The target is a bacterial protein annotated as "Twin-arginine translocation pathway signal".

Target sequence: MDREAISDGHAGLSRRAFLRGALAAGAGLLLCPVPQSVRAAVPPVRRRLAFYHTHTEKNLELTYAIGRIYNPVAMNQLNAYLGDFRTGEIHPIDPQLMDILWALQKRIGGRGVFSVISGYRSPHTNAALKRRSRGVAGNSLHMQGKAIDVRFSEVASEALRDYAIDLQAGGVGFYPDSDFVHLDTGRVRTW

Starting minibinder sequence: MKYRFKFIKFYDKETGLENAIYDVFSDEGSLSFDNEEFLDWLEENYDEVDKDELEKELEKLKQ

Modelled complex:
């Protein structure tokens, strides 16, 4: 309810504007400075992210939260989008993981696209990957919907890693040969 | 103003995704929104909305 309020929709219809206000220039009446209430309230922050999935080749852009409110339908779309693309299995994604991405985007300078290399991994997928690589943990946060492997369109992955480390919001892993950063909502730690 | 909410989840066959209709009721009547329209309305009305009540109704959409 931003501009409206002339003094109070309220019946008293805000003095703000009015103040303006309502009063004239010149003597006396200029003693009505614009009331503090005329300054617009700070609007709740809409948190929007854009993705490209490197394996499914699908895009998704959406607003997943406003203020303290997460939109469950948007989160369900993210759950499906970040599901295990190898098996089709879907698992809830930790909303705080999206908040890490949003905070990175904001610190880096706003709009960009996260390229997703990996989101949720089913136990089957994680076990298969572990057999092929010593770097895959048997109890990966990817299996809990709490981790994502990404690049970001606006900076190189080494810089993305540095921004993520500065957030101190969870685990950060850097994989320069594969060119991505692992982010999770676990303990603050880096590798 | 006091707002009341009734949200209805459905499966959208065209997108293959879950979606919802957001009904908002007040003394002045009711409005029915899709997801983006509801977010627009909510941004404009955020300070007037009881967030706890909104969150309770949103919680029903998680199931």
């Amino acid at each position: 309810m931003d501009r409206e309020a002339i003094s109070d929709g309220h019946a008293g219809l805000s003095r703000r504007a009015f103040l303006r206000g309502a009063l004239a220039a010149g003597a006396g009446l200029l003693l009505c400075p614009v009331p503090q209430s005329v300054r617009a309230a700070v609007p709740p922050v809409r948190r929007r992210l854009a993705f490209y999935h490197t394996h499914t080749e699908k895009n998704l852009e959406l607003t997943y939260a406003i203020g303290r409110i997460y939109n469950p339908v948007a989160m369900n779309q993210l759950n499906a989008y970040l599901g295990d693309f190898r098996t089709g299995e879907i698992h809830p994604i930790d909303p705080q993981l999206m908040d890490i991405l949003w905070a990175l985007q904001k610190r880096i300078g706003g709009r960009g696209v996260f390229s997703v290399i990996s989101g949720y991994r089913s136990p089957h997928t994680n076990a298969a990957l572990k057999r092929r690589s010593r770097g895959v943990a048997g109890n990966s946060l990817h299996m809990q919907g709490k981790a994502i492997d990404v690049r970001f369109s606006e900076v190189a992955s080494e810089a993305l890693r540095d921004y993520a480390i500065d957030l101190q919001a969870g685990g950060v892993g850097f994989y320069p040969d594969s060119d991505f950063v692992h982010l999770d909502t676990g303990r603050v730690r880096t590798w | 103003m006091k707002y009341r909410f009734k949200f209805i989840k459905f499966y959208d066959k065209e997108t293959g995704l879950e979606n919802a209709i957001y009904d908002v009721f007040s003394d002045e009547g009711s409005l029915s929104f899709d997801n983006e329209e509801f977010l627009d309305w909510l941004e404009e009305n955020y300070d007037e909305v009881d967030k706890d009540e909104l969150e309770k109704e949103l919680e029903k959409l998680k199931q």

All structures and binding effects here are computed rather than measured, with designs compared by a model's score for the interface.

What happens when the binder's aspartate 52, in helix 2, is changed to asparagine? The variant is inferior by the score to the parent, meaning the best design so far, here the starting sequence. The change removes a negative charge, but neither design can be placed reliably on the target, so no contact explains the result.

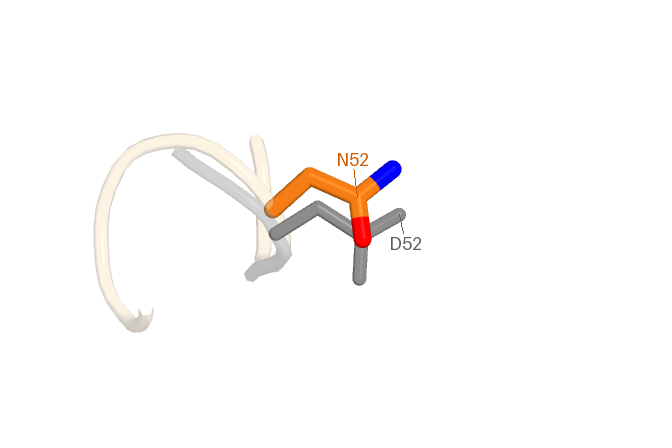
Aspartate 52 to asparagine, with the old side chain gray and the new one orange; target residues, blue in close-ups, are too distant to appear here. Dashes in these pictures mark polar contacts in a single prediction; a bond that most other predictions lack is treated as absent in the text.

How does changing the binder's leucine 54 to arginine, also in helix 2, fare? Predicted affinity is lower. A hydrophobic side chain becomes long and charged, but with the binding mode uncertain before and after, the cause remains open.

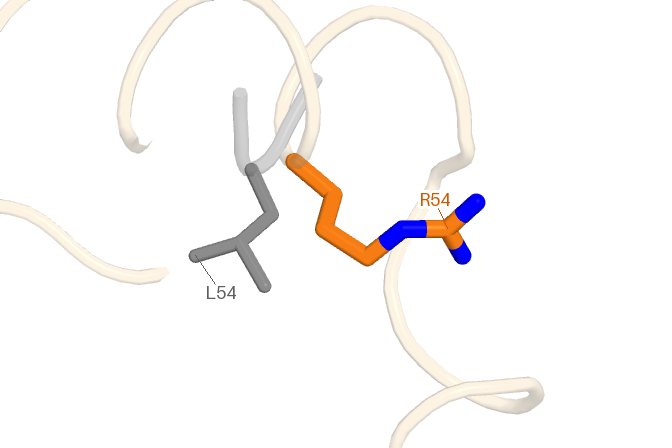
Leucine 54 to arginine, with no target residue near enough to draw.

What about glutamate 55 to serine in the same binder helix? This is a poorer predicted binder. Serine drops the charge and generally favors helices less, though there is still no dependable interface against which to judge either effect.

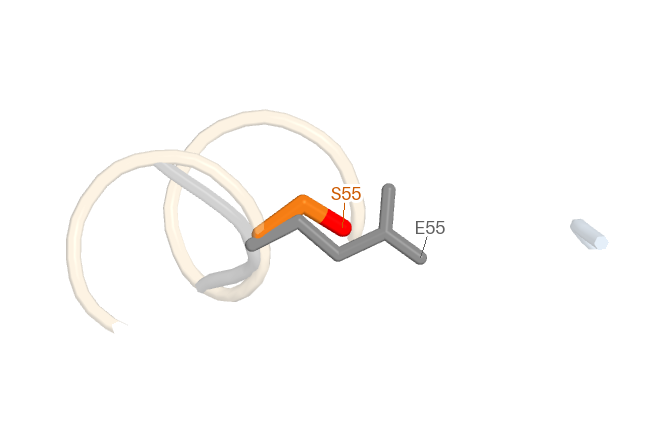
Glutamate 55 to serine, with no target residue in range.

In the binder's helix 1, what does aspartate 40 to proline do? It lowers predicted affinity. Proline lacks the backbone NH used in helical hydrogen bonds and may disturb the helix, but neither design docks clearly enough to implicate a contact.

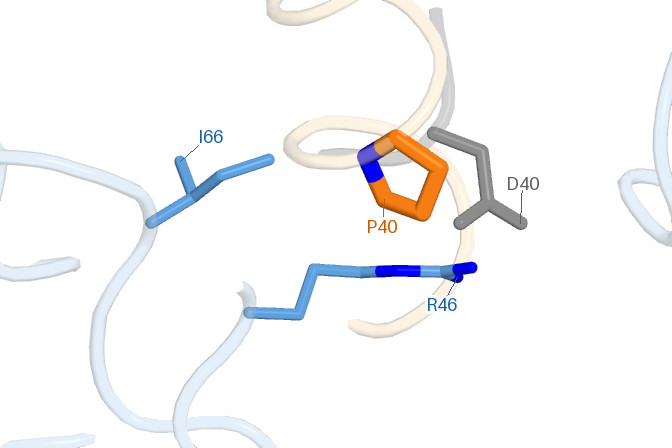
Aspartate 40 to proline, with target Arg46 and Ile66.

What follows from asparagine 35 to glutamate, also in the binder's helix 1? The result is inferior by the score, and the starting design remains the parent. Replacing a neutral amide with an acid leaves the docking unresolved, so contacts offer no explanation.

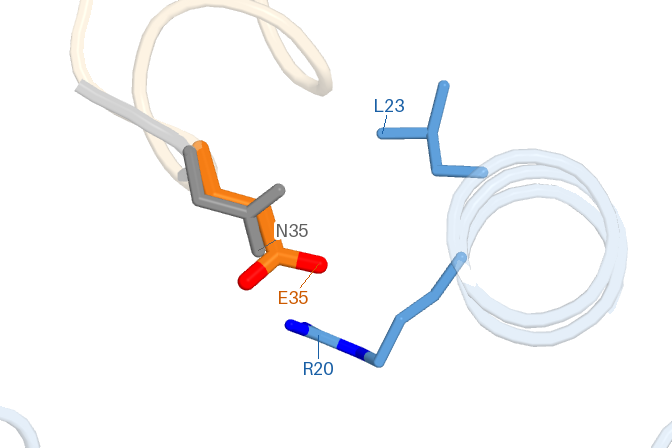
Asparagine 35 to glutamate, with target Arg20 and Leu23.

How does the binder respond to isoleucine 8 to arginine in strand 1? Predicted affinity is far higher, and this variant becomes the parent. The binder now takes a defined position on the target, yet its Arg8 makes no consistent contact there. The benefit is presumably indirect: a charged side chain in place of a hydrophobic one may favor a fold or orientation that presents the helices to the target.

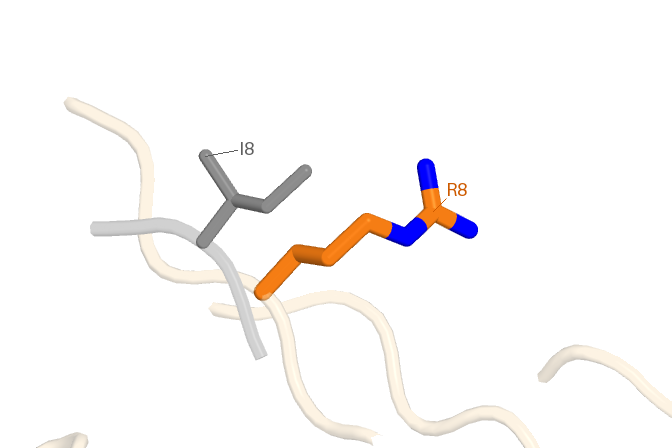
Isoleucine 8 to arginine, with no target residue close enough to show.

With Arg8 carried forward, what comes of changing the binder's tyrosine 46 to isoleucine in helix 1? The variant is a far poorer predicted binder. In the parent, Tyr46 lies against target Pro44, Ile66 and Gly67 and hydrogen-bonds to the backbone of target Arg68. With isoleucine, the binder has no reliable placement. Hydrophobicity alone seems unable to replace a broad ring with a polar tip.

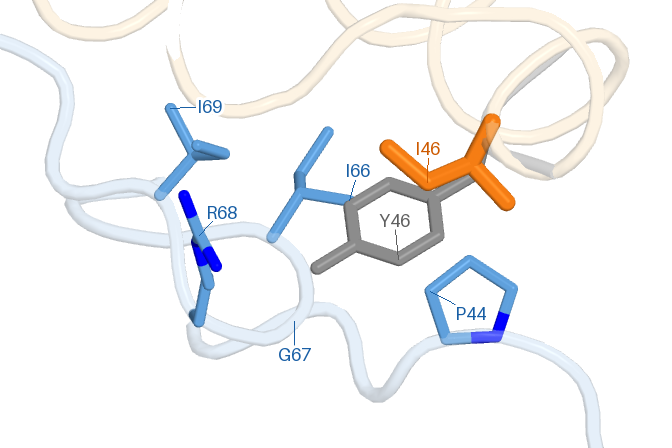
Tyrosine 46 to isoleucine, with target Pro44, Ile66, Gly67, Arg68 and Ile69.

What is the effect of lysine 51 to alanine in the binder's helix 2? Predicted affinity is much lower. Lys51 rests against target Arg68 and Ile69, probably using its long hydrocarbon stem, whereas alanine only grazes Arg68. The binder moves, gaining a salt bridge from its Glu36 to target Arg48 and contact between its Glu43 and target Pro43. However, its Leu42 leaves target Ile69 and its Tyr46 leaves target Ile66 and Gly67, apparently the greater cost.

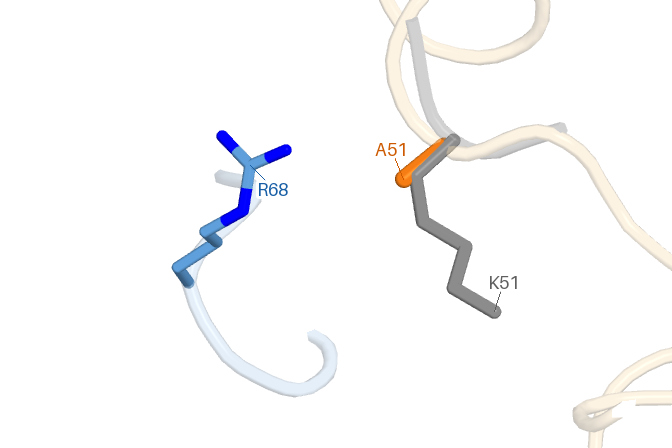
Lysine 51 to alanine, with target Arg68.

On the binder's strand 2, how does tyrosine 22 to glutamine compare with the parent? It is far inferior by the score. Tyr22 hydrogen-bonds to target Asn71, while glutamine merely brushes target Val73 in a shifted complex. Glutamine can form hydrogen bonds too, so the reach and rigidity of the ring probably matter.

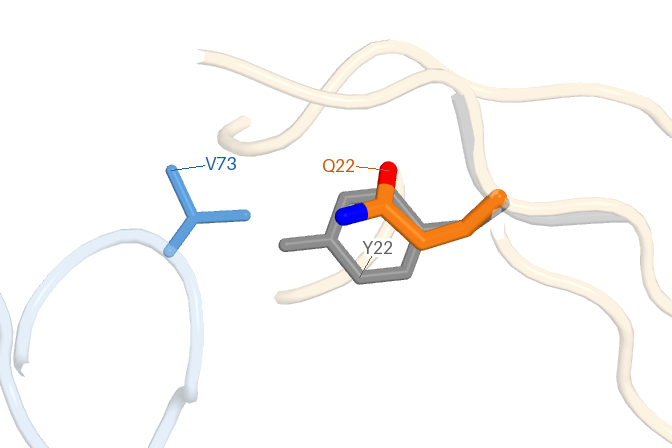
Tyrosine 22 to glutamine, with target Val73.

What if the change is tyrosine 46 to valine in the binder's helix 1? Predicted affinity falls sharply, and the docking becomes uncertain. Valine is probably too short to span target Pro44, Ile66 and Gly67, and it has no hydroxyl to offer the backbone of target Arg68.

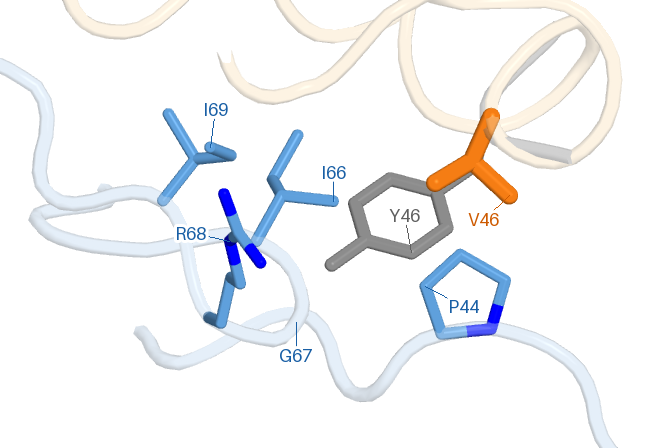
Tyrosine 46 to valine, with target Pro44 and Ile66 through Ile69.

How does leucine 58 to tyrosine play out in the binder's helix 2? It gives a much poorer predicted binder. Either side chain sits against target Pro72, but with tyrosine the binder repositions. Its Tyr46 loses target Ile66, its Glu55 loses target Ile69, and its Asp52 loses a salt bridge to target Arg68. The larger ring seems to be accommodated at the expense of contacts elsewhere.

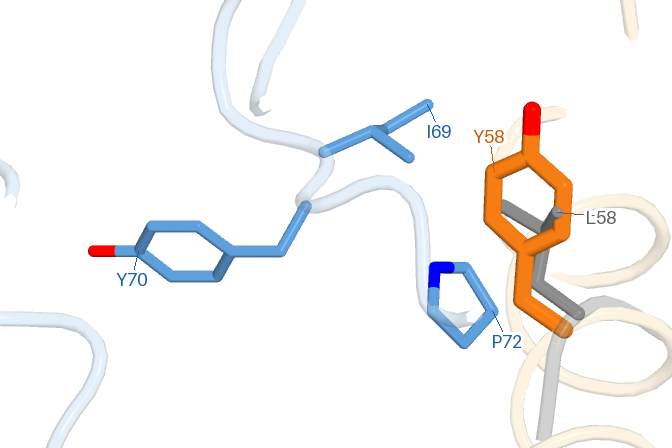
Leucine 58 to tyrosine, with target Ile69, Tyr70 and Pro72.

What does glutamate 55 to serine do now that the binder carries Arg8? The variant is far inferior by the score. Glu55 forms a salt bridge with target Arg68 and leans on target Ile69, while serine holds no lasting contact. As the binder shifts, its Glu36 pairs with target Arg48 and its Leu61 meets target Val73, but its Leu42 loses target Ile69 and its Tyr46 loses target Ile66 and Gly67. The long acidic side chain appears to help hold both helices against this target loop.

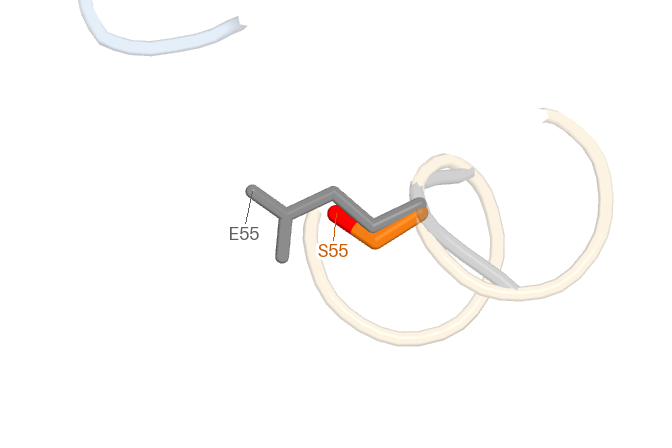
Glutamate 55 to serine, with no target residue within drawing distance.

Where does tyrosine 46 to asparagine, a polar replacement in helix 1, leave the binder? Its predicted affinity is much lower, and it no longer settles in a clear position. Asparagine can hydrogen-bond, but it probably can neither cover target Pro44, Ile66 and Gly67 nor reach the backbone of target Arg68. Together with isoleucine and valine, it suggests that a smaller side chain is insufficient here, whether polar or hydrophobic.

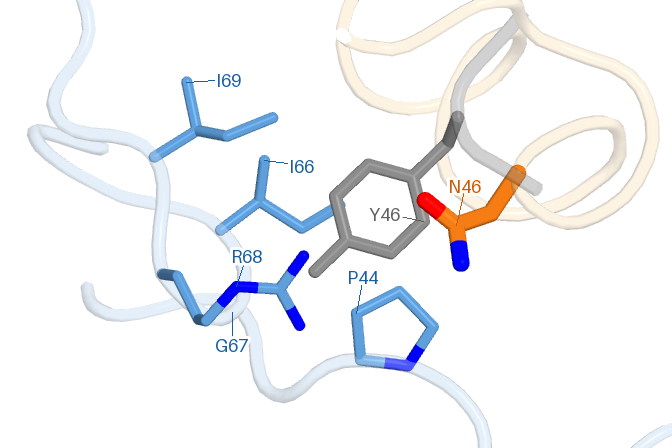
Tyrosine 46 to asparagine, with target Pro44, Ile66, Gly67, Arg68 and Ile69.

In the binder's helix 1, what results from glutamate 36 to phenylalanine? By the score, it is far inferior. The parent's Glu36 makes a salt bridge with target Arg46. The uncharged ring cannot, and in the altered complex it only skims target Arg3. This suggests that the position needs an acid to complement the target's arginines.

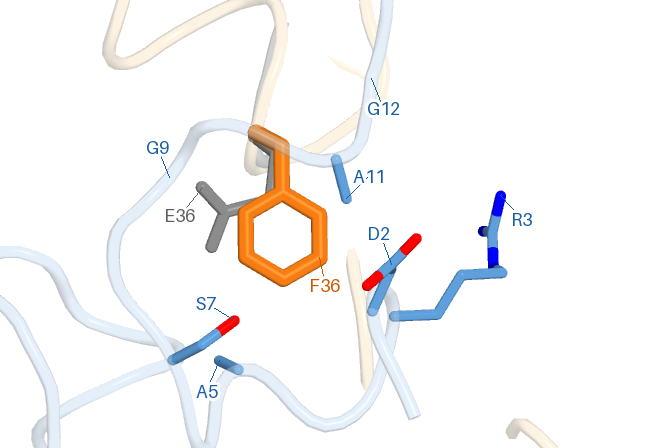
Glutamate 36 to phenylalanine, with target residues including Asp2, Arg3 and Ala5.

What happens with aspartate 47 to lysine in that same binder helix? The design becomes a far poorer predicted binder. Asp47 has no regular partner on the target, and lysine makes only glancing contact with target Ala40. The binder relocates so that its Leu31 and Phe33 meet target Phe18, outside the parent's site. Local contacts do not explain the loss, though the charge reversal may disfavor the approach to an arginine-rich surface.

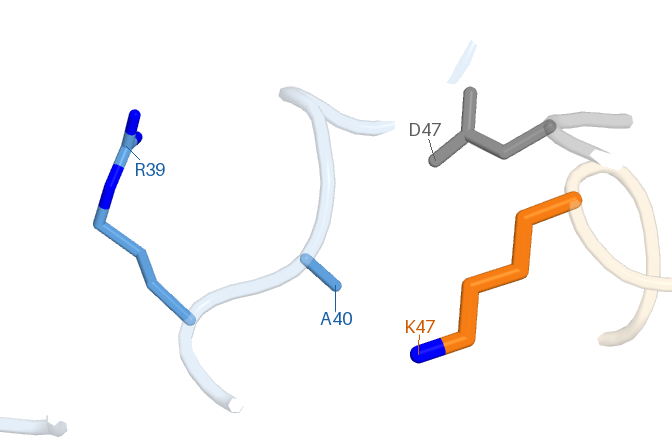
Aspartate 47 to lysine, with target Arg39 and Ala40.

How does glutamate 55 to valine turn out in the binder's helix 2? Predicted affinity is far lower. Valine keeps the contact with target Ile69 but cannot form glutamate's salt bridge to target Arg68. Much as with serine, the binder shifts: its Glu36 pairs with target Arg48, while its Leu42 parts from target Ile69 and its Tyr46 from target Ile66 and Gly67. Touching Ile69 is evidently not enough, and the missing charge is a likely cause in both variants.

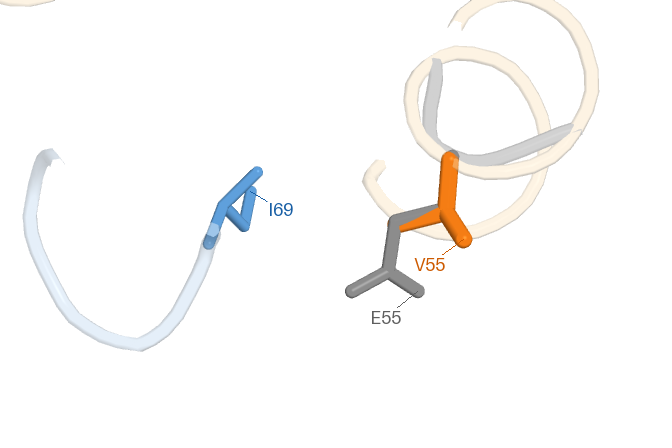
Glutamate 55 to valine, with target Ile69.

What does asparagine 35 to glutamine bring in the binder's helix 1? The variant is a better predicted binder and becomes the parent. Asn35 hydrogen-bonds to target Asn71 and touches target Val73, whereas glutamine rests on target Ala74 and hydrogen-bonds to target Gln77. The binder adjusts, so that its Glu36 forms a salt bridge with target Arg48 and its Leu61 meets target Val73 while giving up a backbone hydrogen bond to target Asn76. One extra methylene seems to let the neutral amide reach a partner farther along the target helix. Glutamate has similar length, but it is charged and is tried only without Arg8, so the two results are not directly comparable.

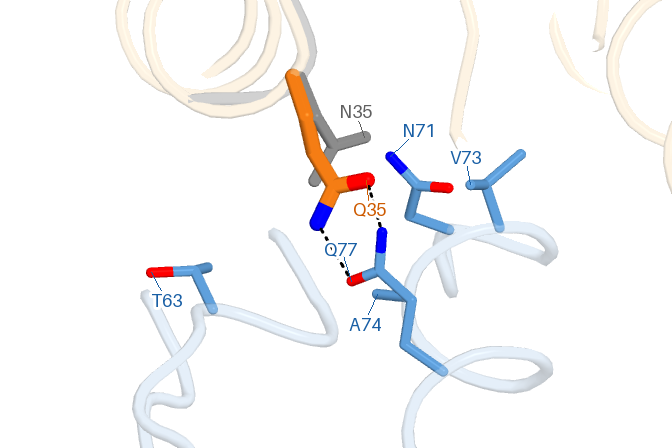
Asparagine 35 to glutamine, with target Thr63, Asn71, Val73, Ala74 and Gln77.

With Arg8 and Gln35 in place, what comes of glutamate 43 to tyrosine in the binder's helix 1? It is superior by the score, and the change is kept. Glu43 lies against target Arg46 and Ile66 and forms a salt bridge with that arginine. Tyrosine gives up the salt bridge, but it still meets both residues and adds target Pro44 as the binder shifts. The broader surface of the ring probably outweighs the lost charge pair, perhaps because the binder's Asp40 supplies a salt bridge to target Arg46 in this design.

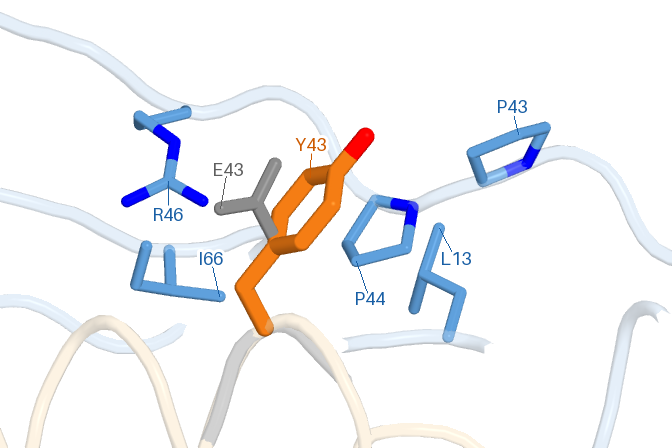
Glutamate 43 to tyrosine, with target Leu13, Pro43, Pro44, Arg46 and Ile66.

The best design overall combines isoleucine 8 to arginine, asparagine 35 to glutamine and glutamate 43 to tyrosine. It is a far better predicted binder than the starting design, and its interface is modelled with confidence.

Final sequence: MKYRFKFRKFYDKETGLENAIYDVFSDEGSLSFDQEEFLDWLYENYDEVDKDELEKELEKLKQ

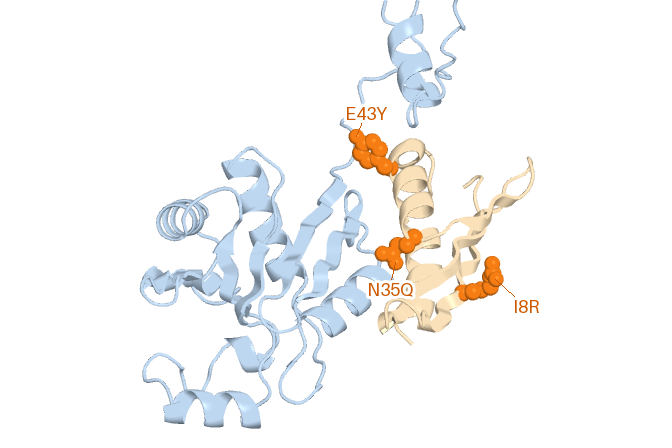
The whole final complex, with the target pale blue, the binder pale orange and the side chains that differ from the start as orange spheres.

The predictions favor a binder that sets two helices against the target loop from Gly67 to Asn71 and its neighbors. In helix 1, they favor tyrosines at binder positions 43 and 46 to cover target Pro44 and Ile66, with Tyr46 also hydrogen-bonding to the backbone of target Arg68. Binder leucines 39, 42, 54, 58 and 61 extend the nonpolar contact across target Ile66, Ile69, Pro72 and Val73, and the long side chain of binder Lys51 lies along target Arg68 and Ile69.

Around this patch, the favored design meets the target's arginines with acids: binder Glu36 pairs with target Arg48, binder Asp40 with target Arg46, and binder Asp52 and Glu55 with target Arg68. Hydrogen bonds appear to need sufficient reach, as from binder Tyr22 to target Asn71 and from binder Gln35 to target Gln77. Arginine is strongly preferred to isoleucine at binder position 8, although it has no lasting contact with the target.

On the binder, the predictions argue against shrinking Tyr22, Tyr46 or Lys51, enlarging Leu58 to tyrosine, removing the acid at position 36 or 55, and reversing the charge at position 47. The only acid replaced with a predicted gain is Glu43, where the new ring adds contact and target Arg46 still has an acidic partner.